The target is bacterial N5-carboxyaminoimidazole ribonucleotide mutase.

Target sequence: MDVGIVMGSDSDWPVMEAAGDALEELGVTFEVDVVSAHRMPDAMLAYGREAAERGLRVIIAGAGGAAHLPGMLAAVTPLPVIGVPVPLRHLDGMDSLLSIVQMPAGVPVATVSIGGARNAGLLAARILGAGTTDADLQLRARMVDFQENLRQQAQDKGARLRSSRNHRPGFSA

Starting minibinder: SKEEIERRAEIAMSEVEFIAFMKRILGGAIDVEEFFKRIMRVVLGVPDEETLDRMWEAFERGDYDEVVRIFKEYAQ

Predicted complex (target, then binder):
């Protein structure tokens, strides 16, 4: 597995699932796990310390509320950590965002927007595609294709808008 | 409101415990005072340098309840 998707509670999965969907679109292998830093601190530390030797290359960590899982992992792993601020049911996720981005110098977390798990998956794919193996270069090519498809979708929407403006001139049934 | 202050106090204690964790793991590899003050300023909304210094002094001696008490005094 190239990417680990982790979260502090399974209640975060409805948000975090979009990261897995993005990785799947790009043909990137990933694992999903729940690692509670508060209830399972030894398991969390072990996850971060062992990830690279297990073959993971990027960790995507989602956290809501007091959102410390990404920072705690970033403190003990040499792998890139992408933080996804998860909005709580009754909060807009600003607390989560601020807690994730405010890491001390020396402990980086790459943070996406609140609820931005899809872009976390896309960013993980880009990190892998920056590598030099044949598989990494093939992934980079798939990312280029992904970007071209976005451009084509924008062109198609423009064409449909122009066409729909004129599709019923003076119609009477 | 009193409910909002108590909720933010819970966030404050959680941040204090996280900073204590980072201090234990990383020690002198990070500037713990700068990290602490930035969290209190940005996440908890405490811009007052005198209040931040009082909170830091309490944190440095391990009195996490006092950190939260000072925050609640400020938040009123």
């Amino acid at each position: 597995m190239d990417v680990g998707i982790v979260m502090g509670s399974d209640s975060d999965w409805p948000v975090m699932e979009a990261a897995g969907d993005a990785l799947e679109e790009l043909g990137v292998t990933f694992e999903v796990d729940v690692v509670s830093a508060h209830r399972m601190p030894d398991a969390m530390l072990a996850y971060g310390r062992e990830a690279a030797e297990r073959g993971l290359r990027v960790i995507i960590a989602g956290a809501g509320g007091a959102a410390h899982l990404p920072g705690m992992l970033a403190a003990v792993t040499p792998l890139p950590v992408i933080g996804v601020p998860v909005p709580l049911r009754h909060l807009d996720g600003m607390d989560s965002l601020l807690s994730i981005v405010q890491m001390p110098a020396g402990v980086p977390v790459a943070t996406v927007s609140i609820g931005g798990a899809r872009n976390a998956g896309l960013l993980a794919a880009r990190i892998l595609g920056a590598g030099t193996t044949d598989a990494d270069l093939q992934l980079r090519a798939r990312m280029v294709d992904f970007q071209e498809n976005l451009r084509q979708q924008a062109q198609d929407k423009g064409a449909r808008l122009r066409s729909s403006r004129n599709h019923r001139p003076g119609f009477s049934a | 409101s009193k409910e909002e202050i108590e909720r933010r106090a819970e966030i404050a204690m959680s941040e204090v415990e996280f900073i204590a964790f980072m201090k234990r793991i990383l020690g002198g590899a990070i500037d713990v005072e700068e990290f602490f003050k930035r969290i209190m300023r940005v996440v908890l909304g405490v811009p007052d340098e005198e209040t931040l210094d009082r909170m830091w002094e309490a944190f440095e001696r391990g009195d996490y309840d006092e950190v939260v008490r000072i925050f609640k005094e400020y938040a009123q």

Every structure and outcome below is a computed prediction, and none has been measured in an experiment.

## Trial 1: A29W and F35I

True or false: A29W with F35I binds less tightly than the starting design, our current lead?

Result: False; predicted binding is roughly equal, and the lead stays. On the binder's second helix, I35 covers the target's M103 and P104 as phenylalanine did, suggesting an aromatic ring is optional there. Position 29 makes no lasting contact either way, while binder M22 loses target A75 and V107.

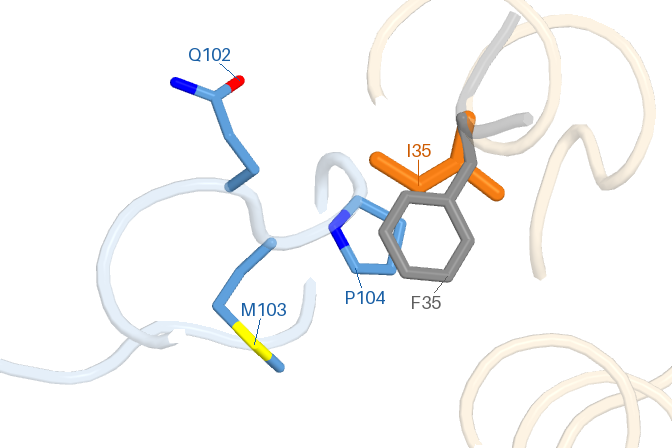
F35I beside target Q102, M103 and P104, with the old side chain gray, the new one orange and target residues blue. Throughout, dashed lines are the polar contacts of just the one model drawn; some don't hold up in repeat predictions, and the text doesn't count them.

## Trial 2: L26M and V42L

What do L26M and V42L do to predicted binding?

Result: Nothing. Flexible M26, on the first helix, settles against target A75 and V107, which leucine only grazed. L42 still meets target Q102, but binder R38 loses its hydrogen bond to the target's M103 backbone. These changes may cancel, and neither edit is kept.

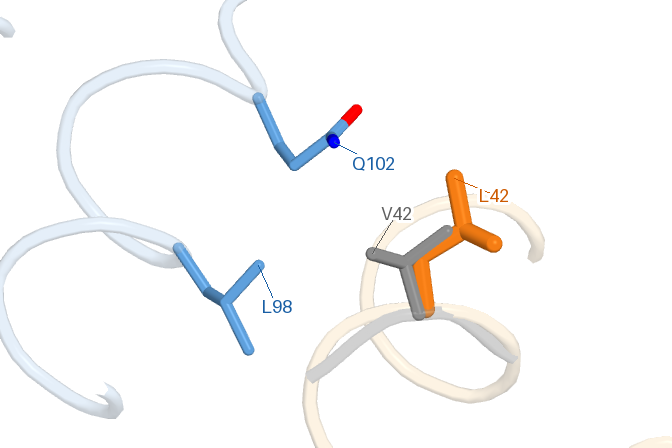
V42L near target L98 and Q102.

## Trial 3: I25E

Is I25E worth making?

Result: Not for binding; no change is expected, so it is dropped. Isoleucine only brushes target R49, A75 and V76, whereas glutamate forms a salt bridge with R49. The cost of pulling charges away from water may offset their attraction.

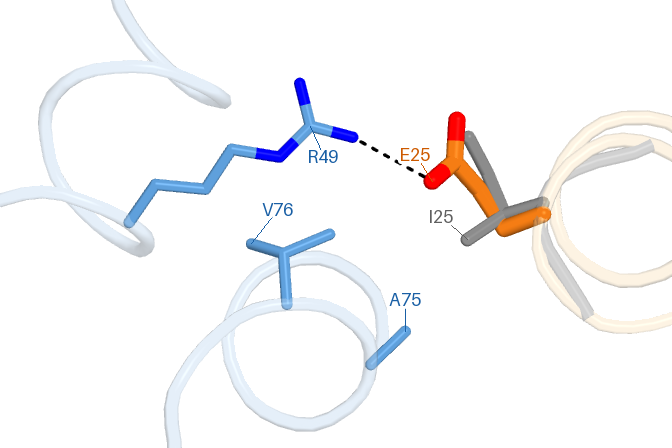
I25E with target R49, A75 and V76.

## Trial 4: S14F

Does S14F retain less affinity than the current lead?

Result: Yes, it is predicted to retain less and is set aside. Serine hardly reaches target A66 and H68. Phenylalanine rests against A66, but neighboring binder E15 stops packing against H68, so the ring may disturb more than it adds.

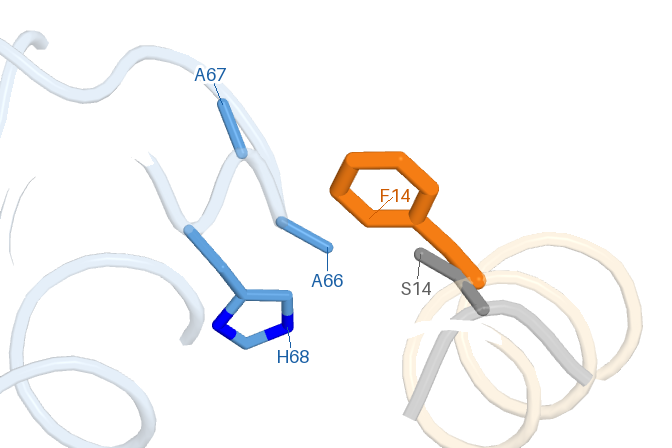
S14F beside target A66, A67 and H68.

## Trial 5: E15Q and R38V

Do E15Q and R38V favor or disfavor binding?

Result: They disfavor it in the model, and the lead stands. Glutamate hydrogen-bonds to target H68 and S99; neutral glutamine still lies against H68 but bonds only to S99. Valine cannot make arginine's hydrogen bonds to target Q102 and the M103 backbone, and binder I39 also loses Q102. Either edit could be responsible.

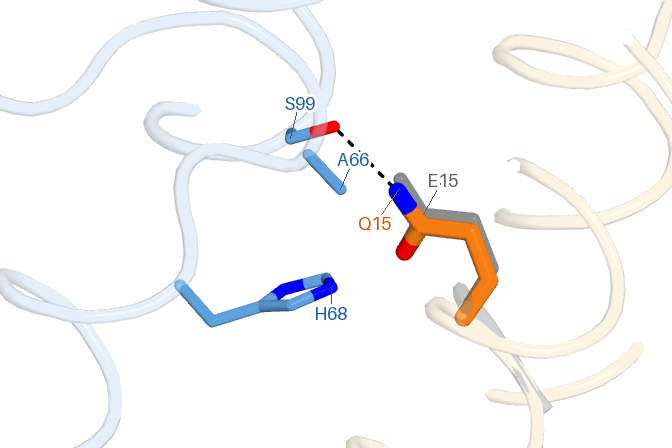
E15Q with target A66, H68 and S99.

## Trial 6: S14D and E15S

Would S14D and E15S compromise the binder's hold?

Result: Yes, a weaker hold is predicted, and both are discarded. Binder D14 and I11 gain contact with target A66, but short S15 loses glutamate's hydrogen bonds to target H68 and S99. Binder R38 loses its bonds too. An acid one position over apparently cannot compensate.

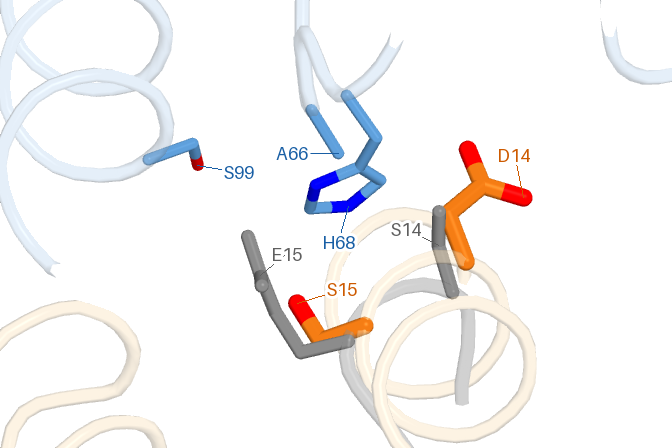
E15S and S14D near target A66, H68 and S99.

## Trial 7: R7S, E15N, L26K and I30T

True or false: R7S, E15N, L26K and I30T together bind less tightly than the current lead?

Result: False; computed binding is about equal, and the lead stays. S7 loses target L91, and T30, in a loop, loses target P104. N15 touches target H68 without glutamate's hydrogen bonds, and K26 only skims target A75. Binder I25 and A29 pick up target V76 and P104, respectively, which may balance the losses.

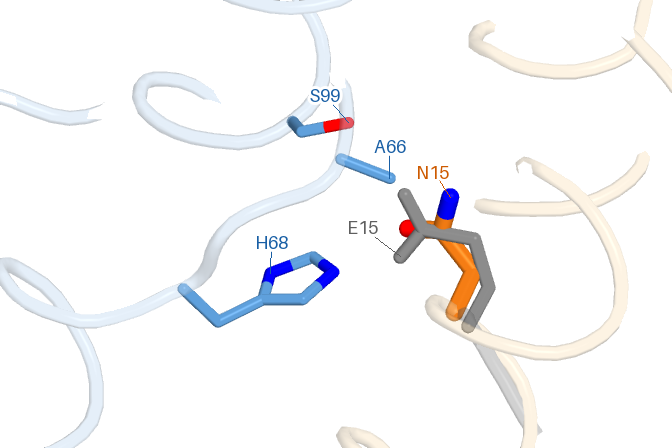
E15N with target A66, H68 and S99.

## Trial 8: F21W

What verdict describes the predicted effect of F21W?

Result: Improvement. On the first helix, phenylalanine sits against the target's helical residues M44, L45 and M72. Tryptophan keeps these contacts and extends to A75, so its larger ring probably fills this hydrophobic patch better. This variant becomes the current lead.

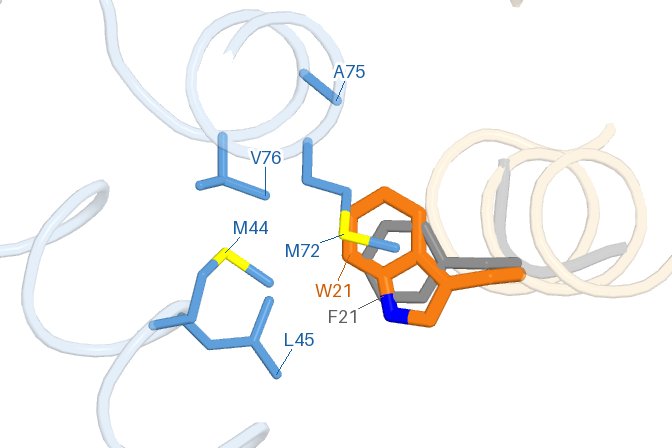
F21W among target M44, L45, M72, A75 and V76.

## Trial 9: E15Q, F35W, V43I and E73D

Are E15Q, F35W, V43I and E73D worth adding?

Result: Not for binding; little change is expected, and none is kept. Q15 holds target S99 but loses H68, which binder S14 now hydrogen-bonds. W35 retains target M103 and P104 and adds a bond to the Q102 backbone, although binder R38 loses Q102. I43 meets target L98 as valine did, and position 73 stays off the interface.

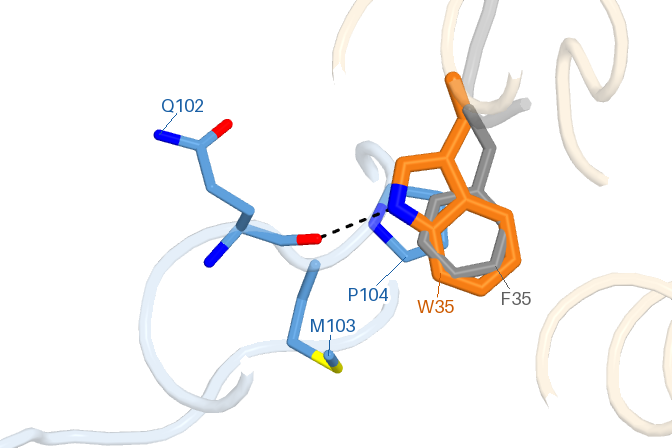
F35W beside target Q102, M103 and P104.

## Trial 10: E15Q, W21F, F35Y and K37R

Does combining E15Q, W21F, F35Y and K37R leave less affinity than the current lead has?

Result: Yes, predicted affinity falls, so the lead stands. Q15 again cedes target H68 to binder S14, and Y35 bonds to the target's Q102 backbone. Position 37 has no lasting contact. F21 gives up target A75, a plausible cost given trial 8, but binder R38 and V42 also lose contacts.

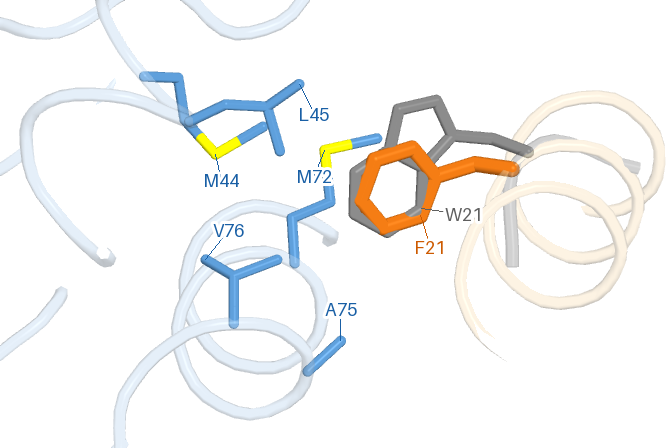
W21F among target M44, L45, M72, A75 and V76.

## Trial 11: L26K and V42I

Do L26K and V42I favor or disfavor binding?

Result: They favor it in the model, and both join the current lead. Where leucine made glancing contact, lysine lies against target A75 and V107 and hydrogen-bonds to the A75 backbone. I42 keeps target Q102 but loses L98. Lysine's long stem and polar tip seem well suited, yet it made no such bond in trial 7, and neither edit is tested alone.

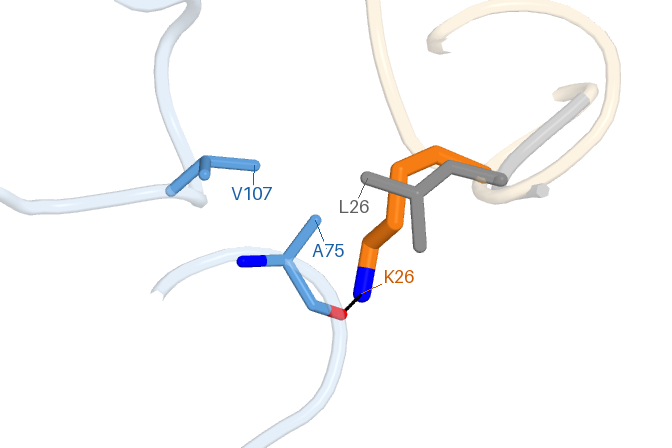
L26K with target A75 and V107.

## Trial 12: F18Y

Would F18Y loosen the binder's hold?

Result: Unlikely; the predicted hold is about the same, and the lead stays. Tyrosine keeps phenylalanine's contacts with target H68 and M72 but loses G71 and M103. Binder I42 gains target L98, while the lead's salt bridges from R7 and R8 to target D95 disappear. The retained ring may be what matters most.

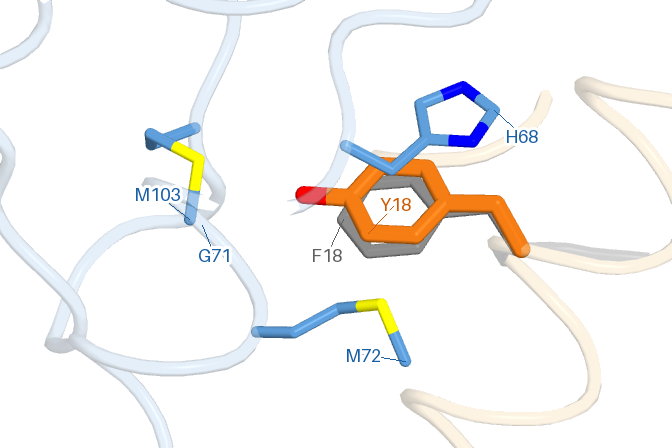
F18Y near target H68, G71, M72 and M103.

## Trial 13: F18T

True or false: F18T binds less tightly than the current lead?

Result: True; predicted binding is far weaker, and the edit is dropped. Threonine hydrogen-bonds to target H68 but loses G71, M72 and M103. Binder R7 and K26 also lose target D95 and V107, respectively. One polar bond seems a poor substitute for a broad aromatic surface.

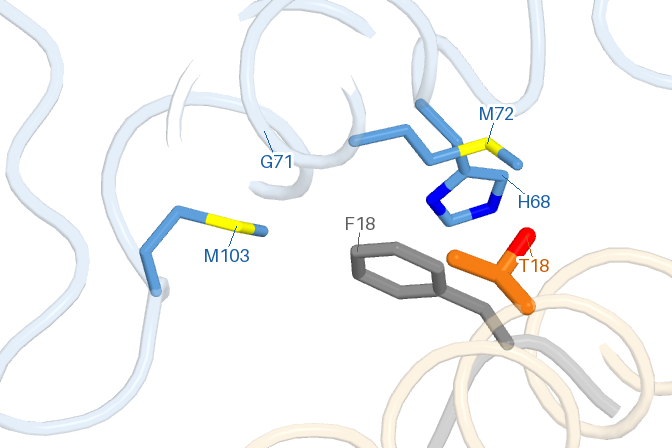
F18T near target H68, G71, M72 and M103.

## Trial 14: R7L and I30N

What is the predicted consequence of R7L and I30N?

Result: Collapse. The variant fares far worse and is discarded, with no reliable bound arrangement from which to read contacts. Leucine cannot form R7's salt bridge with target D95, and polar asparagine replaces the isoleucine against target P104. Both positions changed in trial 7 without an overall loss, so the cause is uncertain.

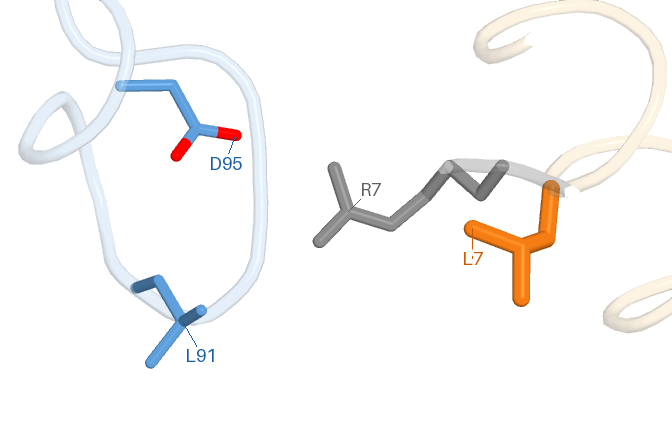
R7L, overlaid on the earlier design's pose, with target L91 and D95.

## Trial 15: I11N, M13R, F18Y and R38N

Is it worth making I11N, M13R, F18Y and R38N together?

Result: Probably, yes. A gain in binding is predicted, and all four enter the current lead. N11 loses a faint touch on target D95, position 13 stays out of contact, and N38 only grazes target Q102, where arginine packed. Y18 meets target H68 and M72, as in trial 12, where it gave no gain alone. The D95 salt bridges vanish again. These contacts do not explain the improvement.

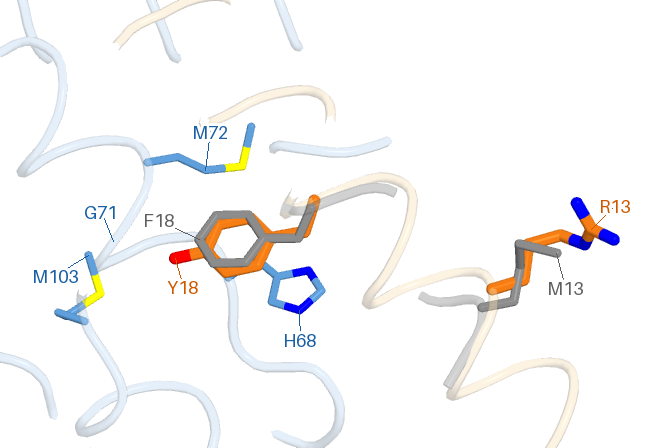
F18Y and M13R, shown with target H68, G71, M72 and M103.

## Trial 16: E15T

Does E15T retain less affinity than the current lead?

Result: Yes, less is predicted, and glutamate stays. Threonine only brushes target A66 and H68, losing the hydrogen bonds to H68 and S99, although binder W21 gains target V76. Reach and hydrogen bonding probably both matter here, though glutamine and asparagine were tolerated in some combinations.

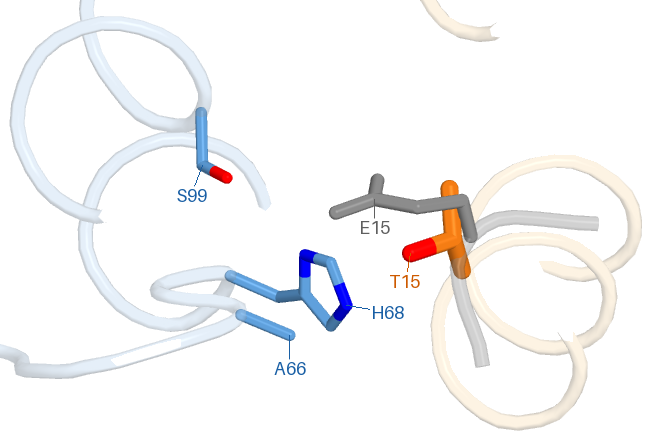
E15T with target A66, H68 and S99.

## What the target wants

The best design comes from trial 15 and carries I11N, M13R, F18Y, F21W, L26K, R38N and V42I. It is predicted to bind far better than the starting design, with a confidently modeled interface.

Final sequence: SKEEIERRAENARSEVEYIAWMKRIKGGAIDVEEFFKNIMRIVLGVPDEETLDRMWEAFERGDYDEVVRIFKEYAQ

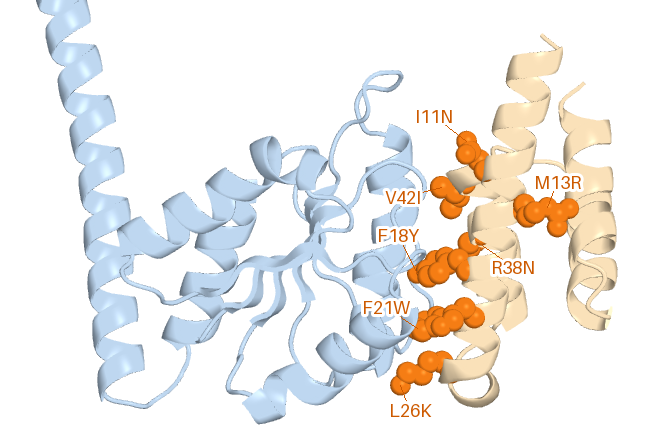
The whole final complex, with the target pale blue, the binder pale orange and side chains that differ from the start as orange spheres.

On the binder's first helix, the predictions favor tryptophan at 21 against target M44, L45, M72 and A75, and phenylalanine or tyrosine at 18 against H68 and M72. Glutamate at 15 is the best-supported partner for target H68 and S99. Binder M22 and K26 cover target A75, with the lysine also reaching its backbone and V107, although lysine's benefit is seen only alongside V42I.

Beyond that helix, the favored design uses hydrophobic side chains: I30 against target P104, F35 against M103 and P104, and I42 and V43 against L98 and Q102. Position 35 appears to accept several large hydrophobic residues.

The predictions argue against threonine at 15 or 18, phenylalanine at 14, and the pairing of R7L with I30N. Salt bridges seem less useful than aromatic packing: adding one to target R49 brings no predicted gain, and the best design does without those to D95.